# A nanobody against bacterial phosphoglycerate mutase

How do you hold a surface where greasy side chains sit right beside charged ones? That is the problem at this site on a bacterial 2,3-diphosphoglycerate-dependent phosphoglycerate mutase, where a helix and a strand lie among polar loops. Any group we bury there gives up its water and needs something in return.

Here is the target: MQLVLNGWHKNVQIFTDSRIRERDYGDLTGLNKDALARIDPKDFELWHRSYDTPPPNGESIKNVEVRVLDFLNEIIPTWEKDDIIFISTHGNSIRPMRRYFEHLSIPEMCSFEHAPGKIYSYNI

And here is our starting nanobody: DVQLQASGGGSVQAGGSLRLSCVASQNVSSFSAVGWYRQVPGSQRERVALILRENIIYAGSVEGRFTISRDNAKNSIYLQMNNLKPEDSAVYYCRAYRGDSYWGQGTQVTVSS

A model of the two together, with the target as the first chain:
């Protein structure tokens, strides 16, 4: 879970923040998601793409959004005009970030597929 | 509302040290971030140091020489400035963030060759 880079001064400063950590899958942690989808496709669909439904003892996408928005609302006011900020995080923490910056609807936030290596860039 | 009182500025020879202090009228732990900024006449204020939760940011020009800290018991934010250089001469401002941001009044730092 990472990281904010320095602005025009060229020094790189690296932060970590637990609010942008990977979605907690609870009891399903470490299991193969493709295998889970094949074994119980209805239950997998219910929590995997649903906004409000967590896996057992885990986080829903709504839970992730709450903590990611708390993070964004805290850090964005401290940004300066010439800062360059890189945020390296997990696919399910990217969902609420994209919703915040791109004004996605909840269905759009929950349904998009994250391409590996894709970088989302914004001017703010 | 939030009031910030900065002090500790003064004149010092190059290579010297100063410690700036900023006392908040409210609980310092309630701020999401606290920091120090500086301004040379004719320029924009630049961020010198910032505490954001457990993370500390320094401007590249001061890293290794300046140390920001806070003392929640004294509602105070500090900037220890060591190995001062003439280019560090500026008016220094403390700033605190809680939704909006709040500025202290400036304190002048003058470093002579």
């Amino acid at each position: 879970m990472q990281l904010v880079l320095n602005g025009w001064h060229k020094n790189v400063q690296i932060f970590t923040d637990s609010r942008i950590r990977e979605r907690d899958y609870g009891d399903l942690t470490g299991l193969n998601k493709d295998a889970l989808a094949r074994i119980d496709p209805k239950d997998f669909e219910l929590w995997h793409r649903s906004y409000d439904t967590p896996p057992p003892n885990g986080e829903s996408i709504k839970n992730v959004e709450v903590r990611v928005l708390d993070f964004l609302n805290e850090i964005i006011p401290t940004w300066e005009k010439d800062d360059i900020i890189f945020i390296s995080t997990h696919g399910n923490s990217i969902r609420p970030m994209r919703r915040y910056f791109e004004h996605l609807s909840i269905p759009e936030m929950c349904s998009f597929e994250h391409a590996p290596g894709k970088i989302y860039s914004y001017n703010i | 509302d939030v009031q910030l009182q900065a002090s500790g500025g003064g004149s010092v020879q190059a290579g010297g040290s100063l410690r700036l202090s900023c006392v908040a009228s409210q609980n310092v732990s309630s701020f999401s971030a606290v920091g120090w900024y500086r301004q040379v006449p004719g320029s924009q204020r630049e961020r010198v140091a910032l505490i954001l939760r457990e993370n500390i940011i320094y401007a590249g020009s001061v890293e290794g020489r300046f140390t920001i800290s806070r003392d929640n018991a004294k509602n105070s934010i500090y900037l220890q400035m060591n190995n001062l250089k003439p280019e560090d001469s500026a008016v220094y401002y403390c700033r605190a963030y809680r939704g909006d941001s709040y500025w202290g009044q400036g304190t002048q730092v003058t470093v002579s060759s």

Every structure and every effect on binding you will meet comes from computer prediction, with nothing measured. Numbering runs sequentially along each chain, without an antibody scheme. We compare each mutant with the best design so far, the template, and the mutated residues always belong to the nanobody.

## The CDR loops against helix and strand

We begin in CDR2 with R53K and N55R. Arg53 forms salt bridges with the target's Asp70 and Glu74, close to its like-charged Arg19, while Asn55 rests on its Phe15. Looking at this pair, the predicted binding verdict is unfavorable. No reliable pose emerges, and we cannot divide the blame.

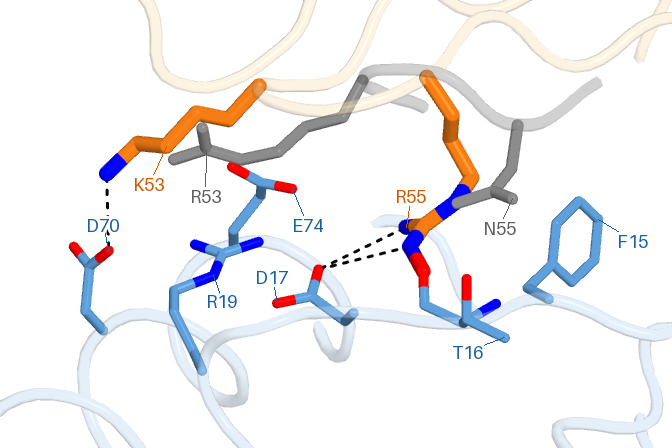
R53K and N55R near the target's Phe15, Arg19, Asp70 and Glu74, with old side chains gray, new ones orange and target residues blue. Each close-up shows one of several predicted models, with close polar atoms joined by dashes; a bond that most other predictions lack is treated as absent in the text.

In CDR3, Y97F takes the hydroxyl off a ring lying against the target's Pro77 and Thr78. On this prediction, Y97F would make binding stronger, so it enters the template. Phe97 keeps that packing, although the nanobody's Tyr37 loses its hydrogen bond to the target's Glu80. Perhaps the hydroxyl costs more to desolvate than it repays.

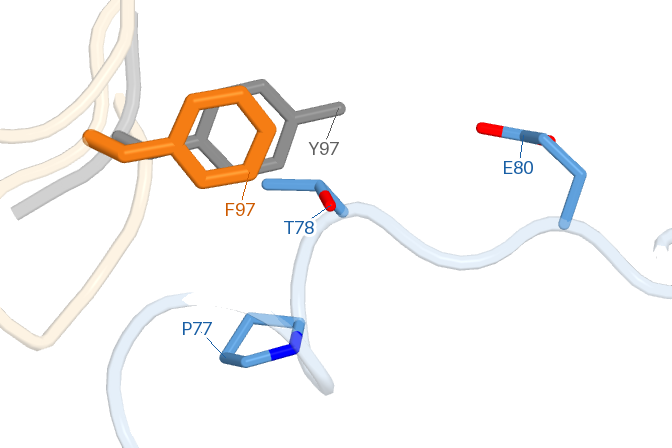
Y97F beside the target's Pro77, Thr78 and Glu80.

Now take S32R with L50G. Ser32, in CDR1, touches the target's Glu74, and Leu50, in CDR2, covers its Thr78. For this mutant, predicted binding deteriorates sharply. Its placement is uncertain; arginine may crowd the helix, glycine may leave a hole, or both.

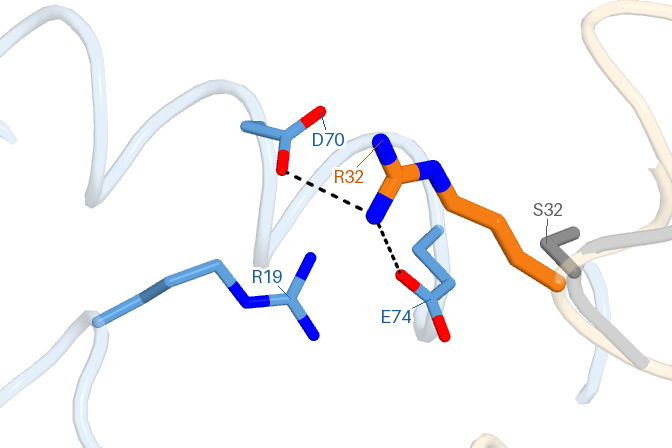
S32R with the target's Arg19, Asp70 and Glu74.

R53Y and I57Q alter the arginine paired with the target's Glu74 and the CDR2 isoleucine lying on its Gln13 and Phe15. The modelled grip loosens, and the complex is not placed with confidence. Losing either the charge or the hydrophobic cover could be responsible.

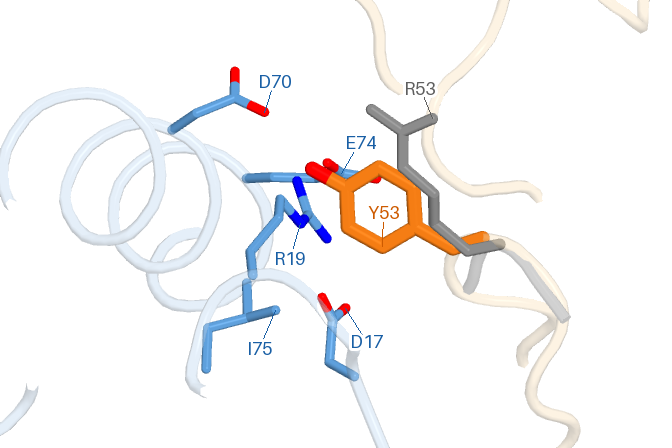
R53Y, laid onto the earlier design's pose, near the target's Arg19, Asp70 and Glu74.

## Around Thr78 and the charged rim

L50R puts a long, charged side chain where leucine meets the target's Thr78. Here the predicted verdict is neutral, and the template stays. Arg50 reaches the target's Trp8, hydrogen-bonds to Gln13 and the Thr78 backbone, and pairs with Glu80. But the nanobody's Arg47 loses its own bond to that backbone, and Ile57 leaves the target's Phe15. The gains and losses seem to cancel.

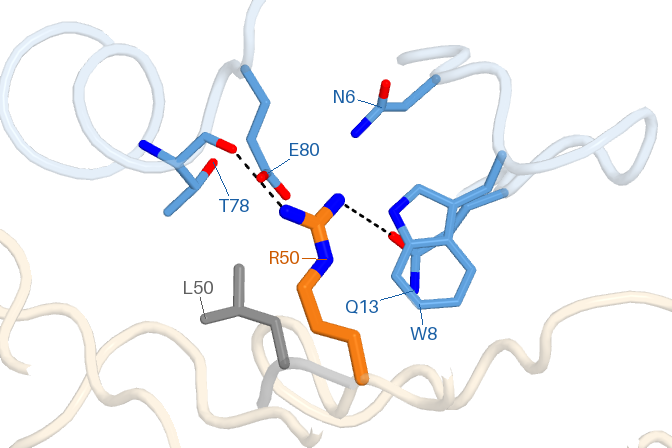
L50R among the target's Trp8, Gln13, Thr78 and Glu80.

R53Y returns, now with R95K. Arg53 pairs with the target's Glu74, while Arg95, in CDR3, only grazes its Pro77 and Glu80. On this prediction, the two would make binding much weaker. We get no dependable pose, so we cannot say whether lysine's retained charge is of any use.

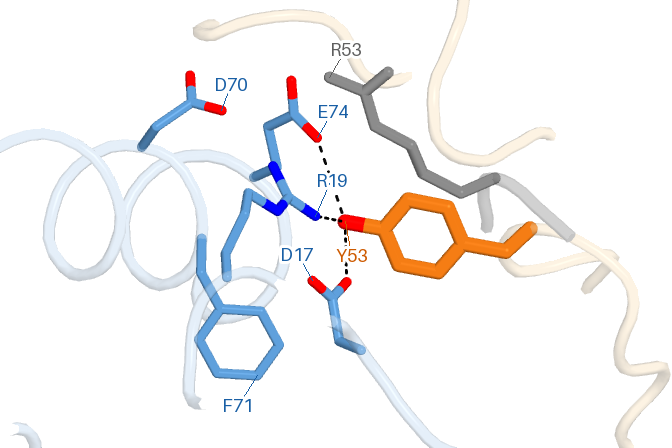
R53Y with the target's Arg19, Asp70, Phe71 and Glu74.

Next come L50I and I56F, both in CDR2. Leu50 sits on the target's Thr78, and Ile56 just brushes its Gln13 and Phe15. Binding probably deteriorates, according to the model, which settles on no clear arrangement. Both positions stay hydrophobic, so shape may be the trouble at either one.

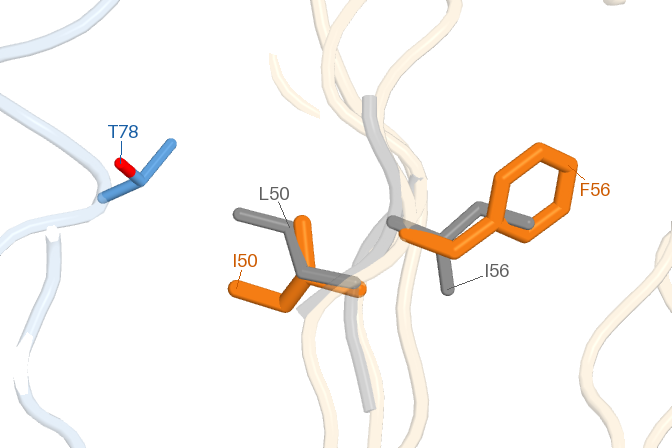
L50I and I56F, with the target's Thr78.

N55V replaces the small amide resting on the target's Phe15. The computed grip loosens. Without a trustworthy pose we can only infer a reason: asparagine can hydrogen-bond and adopt turn conformations that branched valine resists.

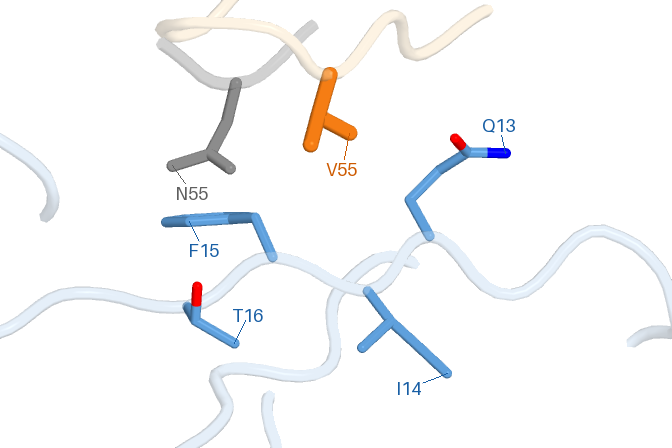
N55V beside the target's Gln13, Ile14, Phe15 and Thr16.

R95H changes only the arginine that skims the target's Pro77 and Glu80. The predicted verdict is strongly unfavorable, with no convincing complex. Such light contacts hardly explain so large a loss, though shorter, mostly neutral histidine may miss an attraction to Glu80.

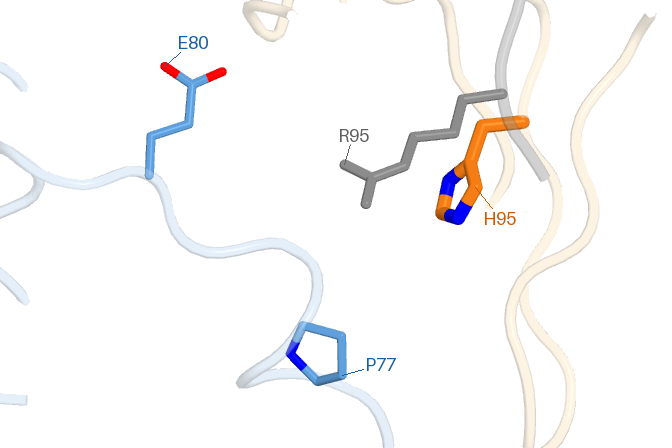
R95H near the target's Pro77 and Glu80.

Consider S32D with S101I. Ser32 touches the target's Glu74, whereas Ser101, in CDR3, has no lasting partner on the target. These mutations are predicted to make binding much weaker, and the docking is unresolved. An acid beside Glu74 is a plausible culprit, but Ile101 could also disturb its loop.

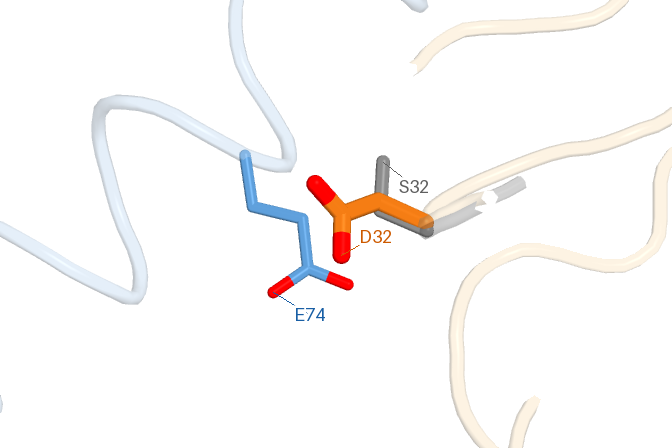
S32D, laid onto the earlier design's pose, beside the target's Glu74.

R53E reverses the charge that pairs with the target's Glu74 and sits near its Arg19. For this mutant, predicted binding deteriorates. No firm pose results, but facing the acidic helix with another acid probably outweighs any attraction to Arg19.

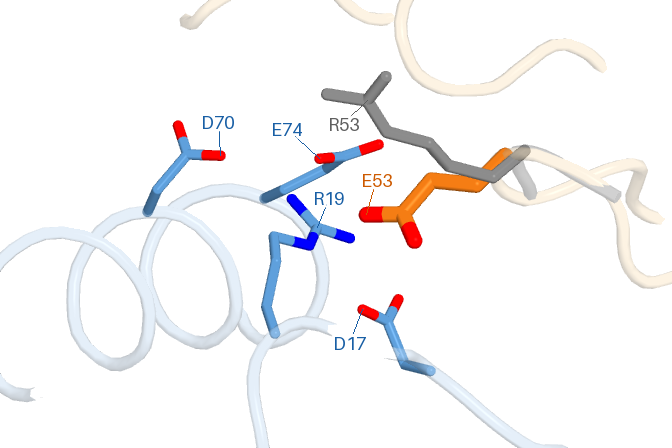
R53E, laid onto the earlier design's pose, among the target's Asp17, Arg19, Asp70 and Glu74.

## CDR2 and the Phe15 surface

L50Y and I57Q replace the leucine on the target's Thr78 and the isoleucine on its Gln13 and Phe15. The modelled grip loosens, and the orientation is left in doubt. Added bulk at one position and added polarity at the other are both suspects.

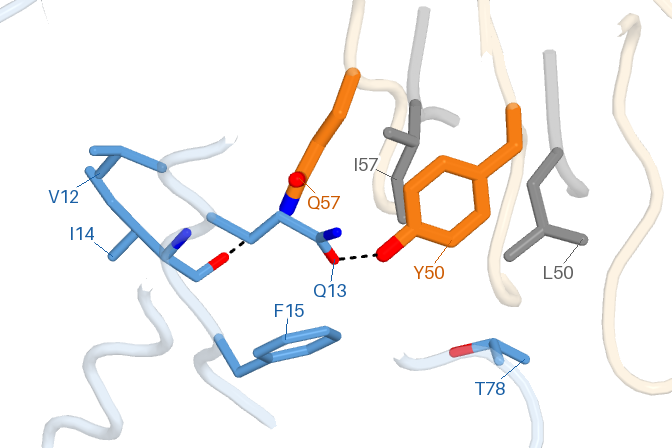
L50Y and I57Q near the target's Gln13, Phe15 and Thr78.

L52Y and I57A enlarge the leucine against the target's Glu74 and Ile75 and trim the isoleucine on its Gln13 and Phe15. Looking at this pair, the predicted verdict is favorable, and both join the template. Tyr52 keeps the helix contacts, reaches Phe15, and hydrogen-bonds to Arg19 and Glu74. Ala57 keeps the strand contacts and adds the target's Trp8, while the nanobody's Glu63 bonds to the target's Asn11. A ring spanning helix and strand may help, but the mutations share the credit.

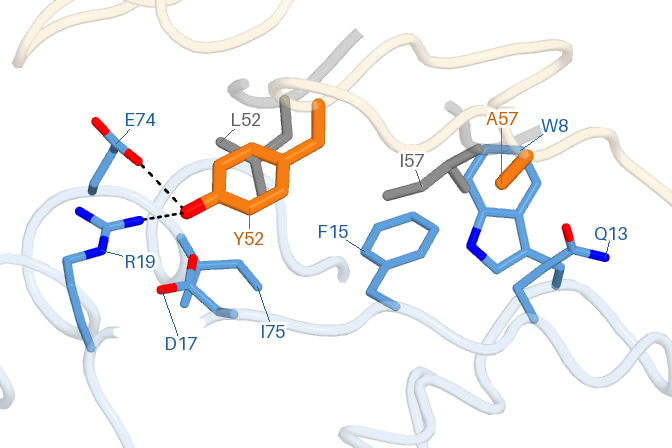
L52Y and I57A among the target's Trp8, Gln13, Phe15, Arg19, Glu74 and Ile75.

Y52F removes the hydroxyl bonded to the target's Arg19 and Glu74, and A59Y enlarges a CDR2 alanine that grazes its Trp8 and Asn11. On this prediction, they would make binding stronger, so both are carried forward. Phe52 gives up the hydrogen bonds but adds the target's Phe71 to its packing. Tyr59 touches the target only lightly, and the nanobody's Arg47 and Ala57 leave Trp8. A better-seated ring is a reasonable guess, though Tyr59 may contribute.

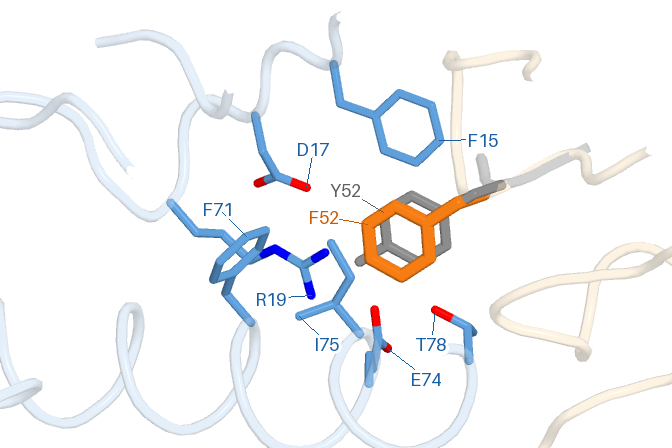
Y52F with the target's Phe15, Arg19, Phe71, Glu74 and Ile75.

Now we have S32T and Y59R. Ser32 meets the target's Glu74, and Tyr59 brushes its Asn11, Gln13 and Phe15. Predicted binding deteriorates. Thr32 still touches Glu74, Arg59 finds no stable partner, and the nanobody's Glu63 gains a bond to Gln13. These small shifts do not clearly explain the loss.

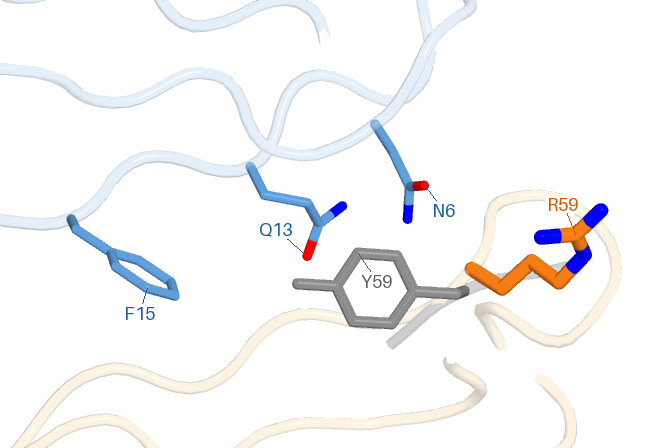
Y59R near the target's Asn6, Gln13 and Phe15.

R53V removes the salt bridge to the target's Glu74, along with the like-charge encounter with its Arg19. The computed grip loosens. Val53 packs against Glu74 and bonds to it through the backbone, but the nanobody's Phe52 slips off Phe15 and Phe71, and its Glu54 approaches the target's Asp17, acid to acid. Arginine may help position the whole loop.

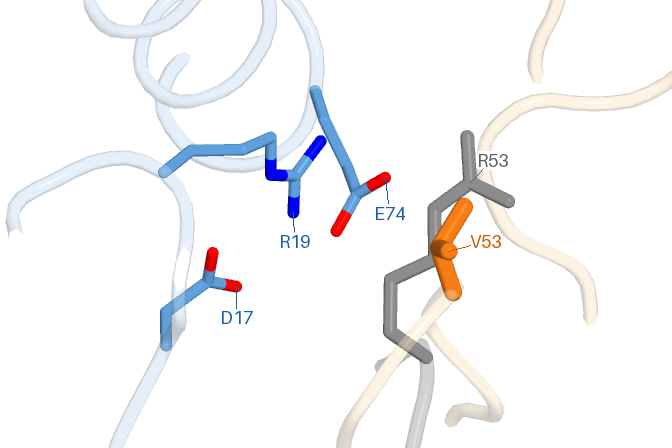
R53V beside the target's Asp17, Arg19 and Glu74.

F52L restores leucine where the ring touches the target's Phe15, Phe71, Glu74 and Ile75. The predicted verdict is unfavorable. Leu52 contacts Phe15, Ile75 and Thr78 but misses Phe71 and Glu74. The nanobody's Arg53 regains the target's Asp70, while its Arg95 loses a salt bridge to Glu80. With this position isolated, we can infer that the ring fills the space better.

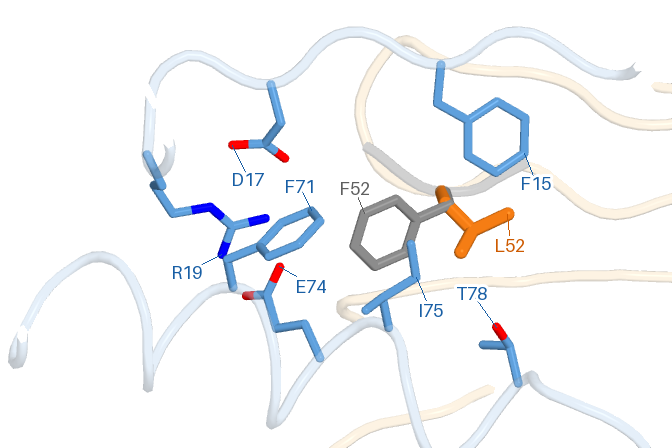
F52L among the target's Phe15, Phe71, Glu74, Ile75 and Thr78.

L50Y, on its own, replaces a leucine that now touches both the target's Phe15 and Thr78. It is expected to make binding weaker. Tyr50 keeps Phe15 but loses Thr78, despite gains elsewhere from the nanobody's Tyr37 and Tyr59. Leucine and the tolerated arginine both contact Thr78, so a rigid ring may simply fit badly.

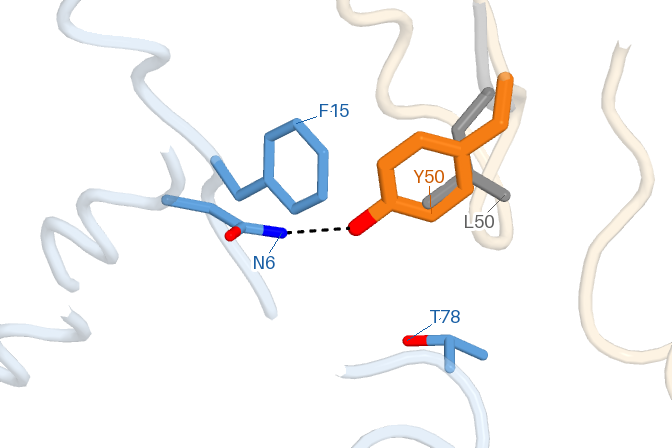
L50Y with the target's Asn6, Phe15 and Thr78.

A57Q and F97Q put amides in place of the alanine on the target's Gln13 and Phe15 and the ring on its Pro77 and Thr78. Predicted binding deteriorates sharply, leaving no credible pose. Either amide could spoil a nonpolar contact.

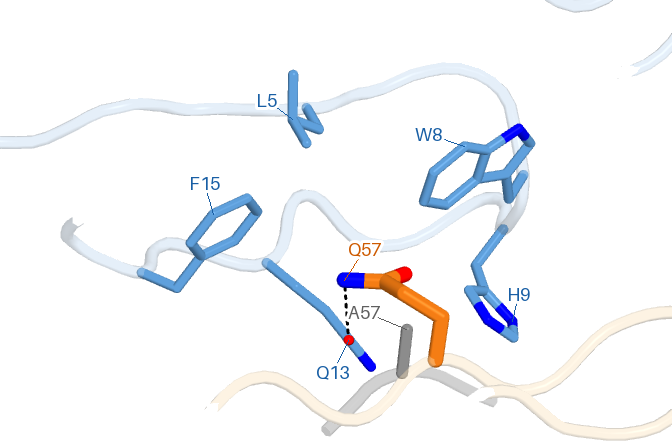
A57Q near the target's Trp8, Gln13 and Phe15.

## The whole interface

The best design carries L52F, I57A, A59Y and Y97F. Its predicted binding is far better than at the start, although the modelled interface is only moderately confident.

Here is its sequence: DVQLQASGGGSVQAGGSLRLSCVASQNVSSFSAVGWYRQVPGSQRERVALIFRENIAYYGSVEGRFTISRDNAKNSIYLQMNNLKPEDSAVYYCRAFRGDSYWGQGTQVTVSS

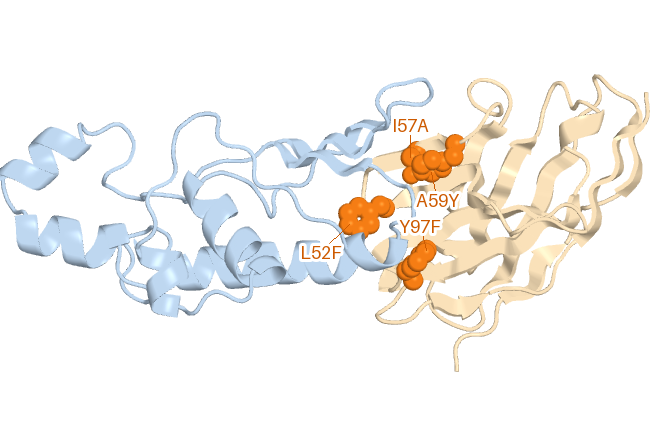
The final complex, with the target pale blue, the nanobody pale orange and side chains that differ from the start as orange spheres.

So what does this target want? The predictions favor phenylalanine at nanobody position 52, spanning the target's Phe15, Phe71, Glu74 and Ile75, and another at 97, over Pro77 and Thr78. Leucine suits position 50, where arginine is tolerated. Along the strand, they favor keeping Asn55, with alanine at 57 and tyrosine at 59, though those two were never tested alone.

Around that core, the nanobody's Arg53 and Arg95 pair with the target's Glu74 and Glu80, and the predictions favor keeping both. The framework's Arg47, paired with Asp83, and the backbone bond from Tyr58 to Gln13 also support the modelled interface, but neither residue was varied.

The predictions argue against glutamate or valine at 53, histidine at 95, valine at 55 and tyrosine at 50. Replacing Ser32 or putting glutamine at 57 always fared worse too, but only alongside other mutations, so treat those warnings as tentative.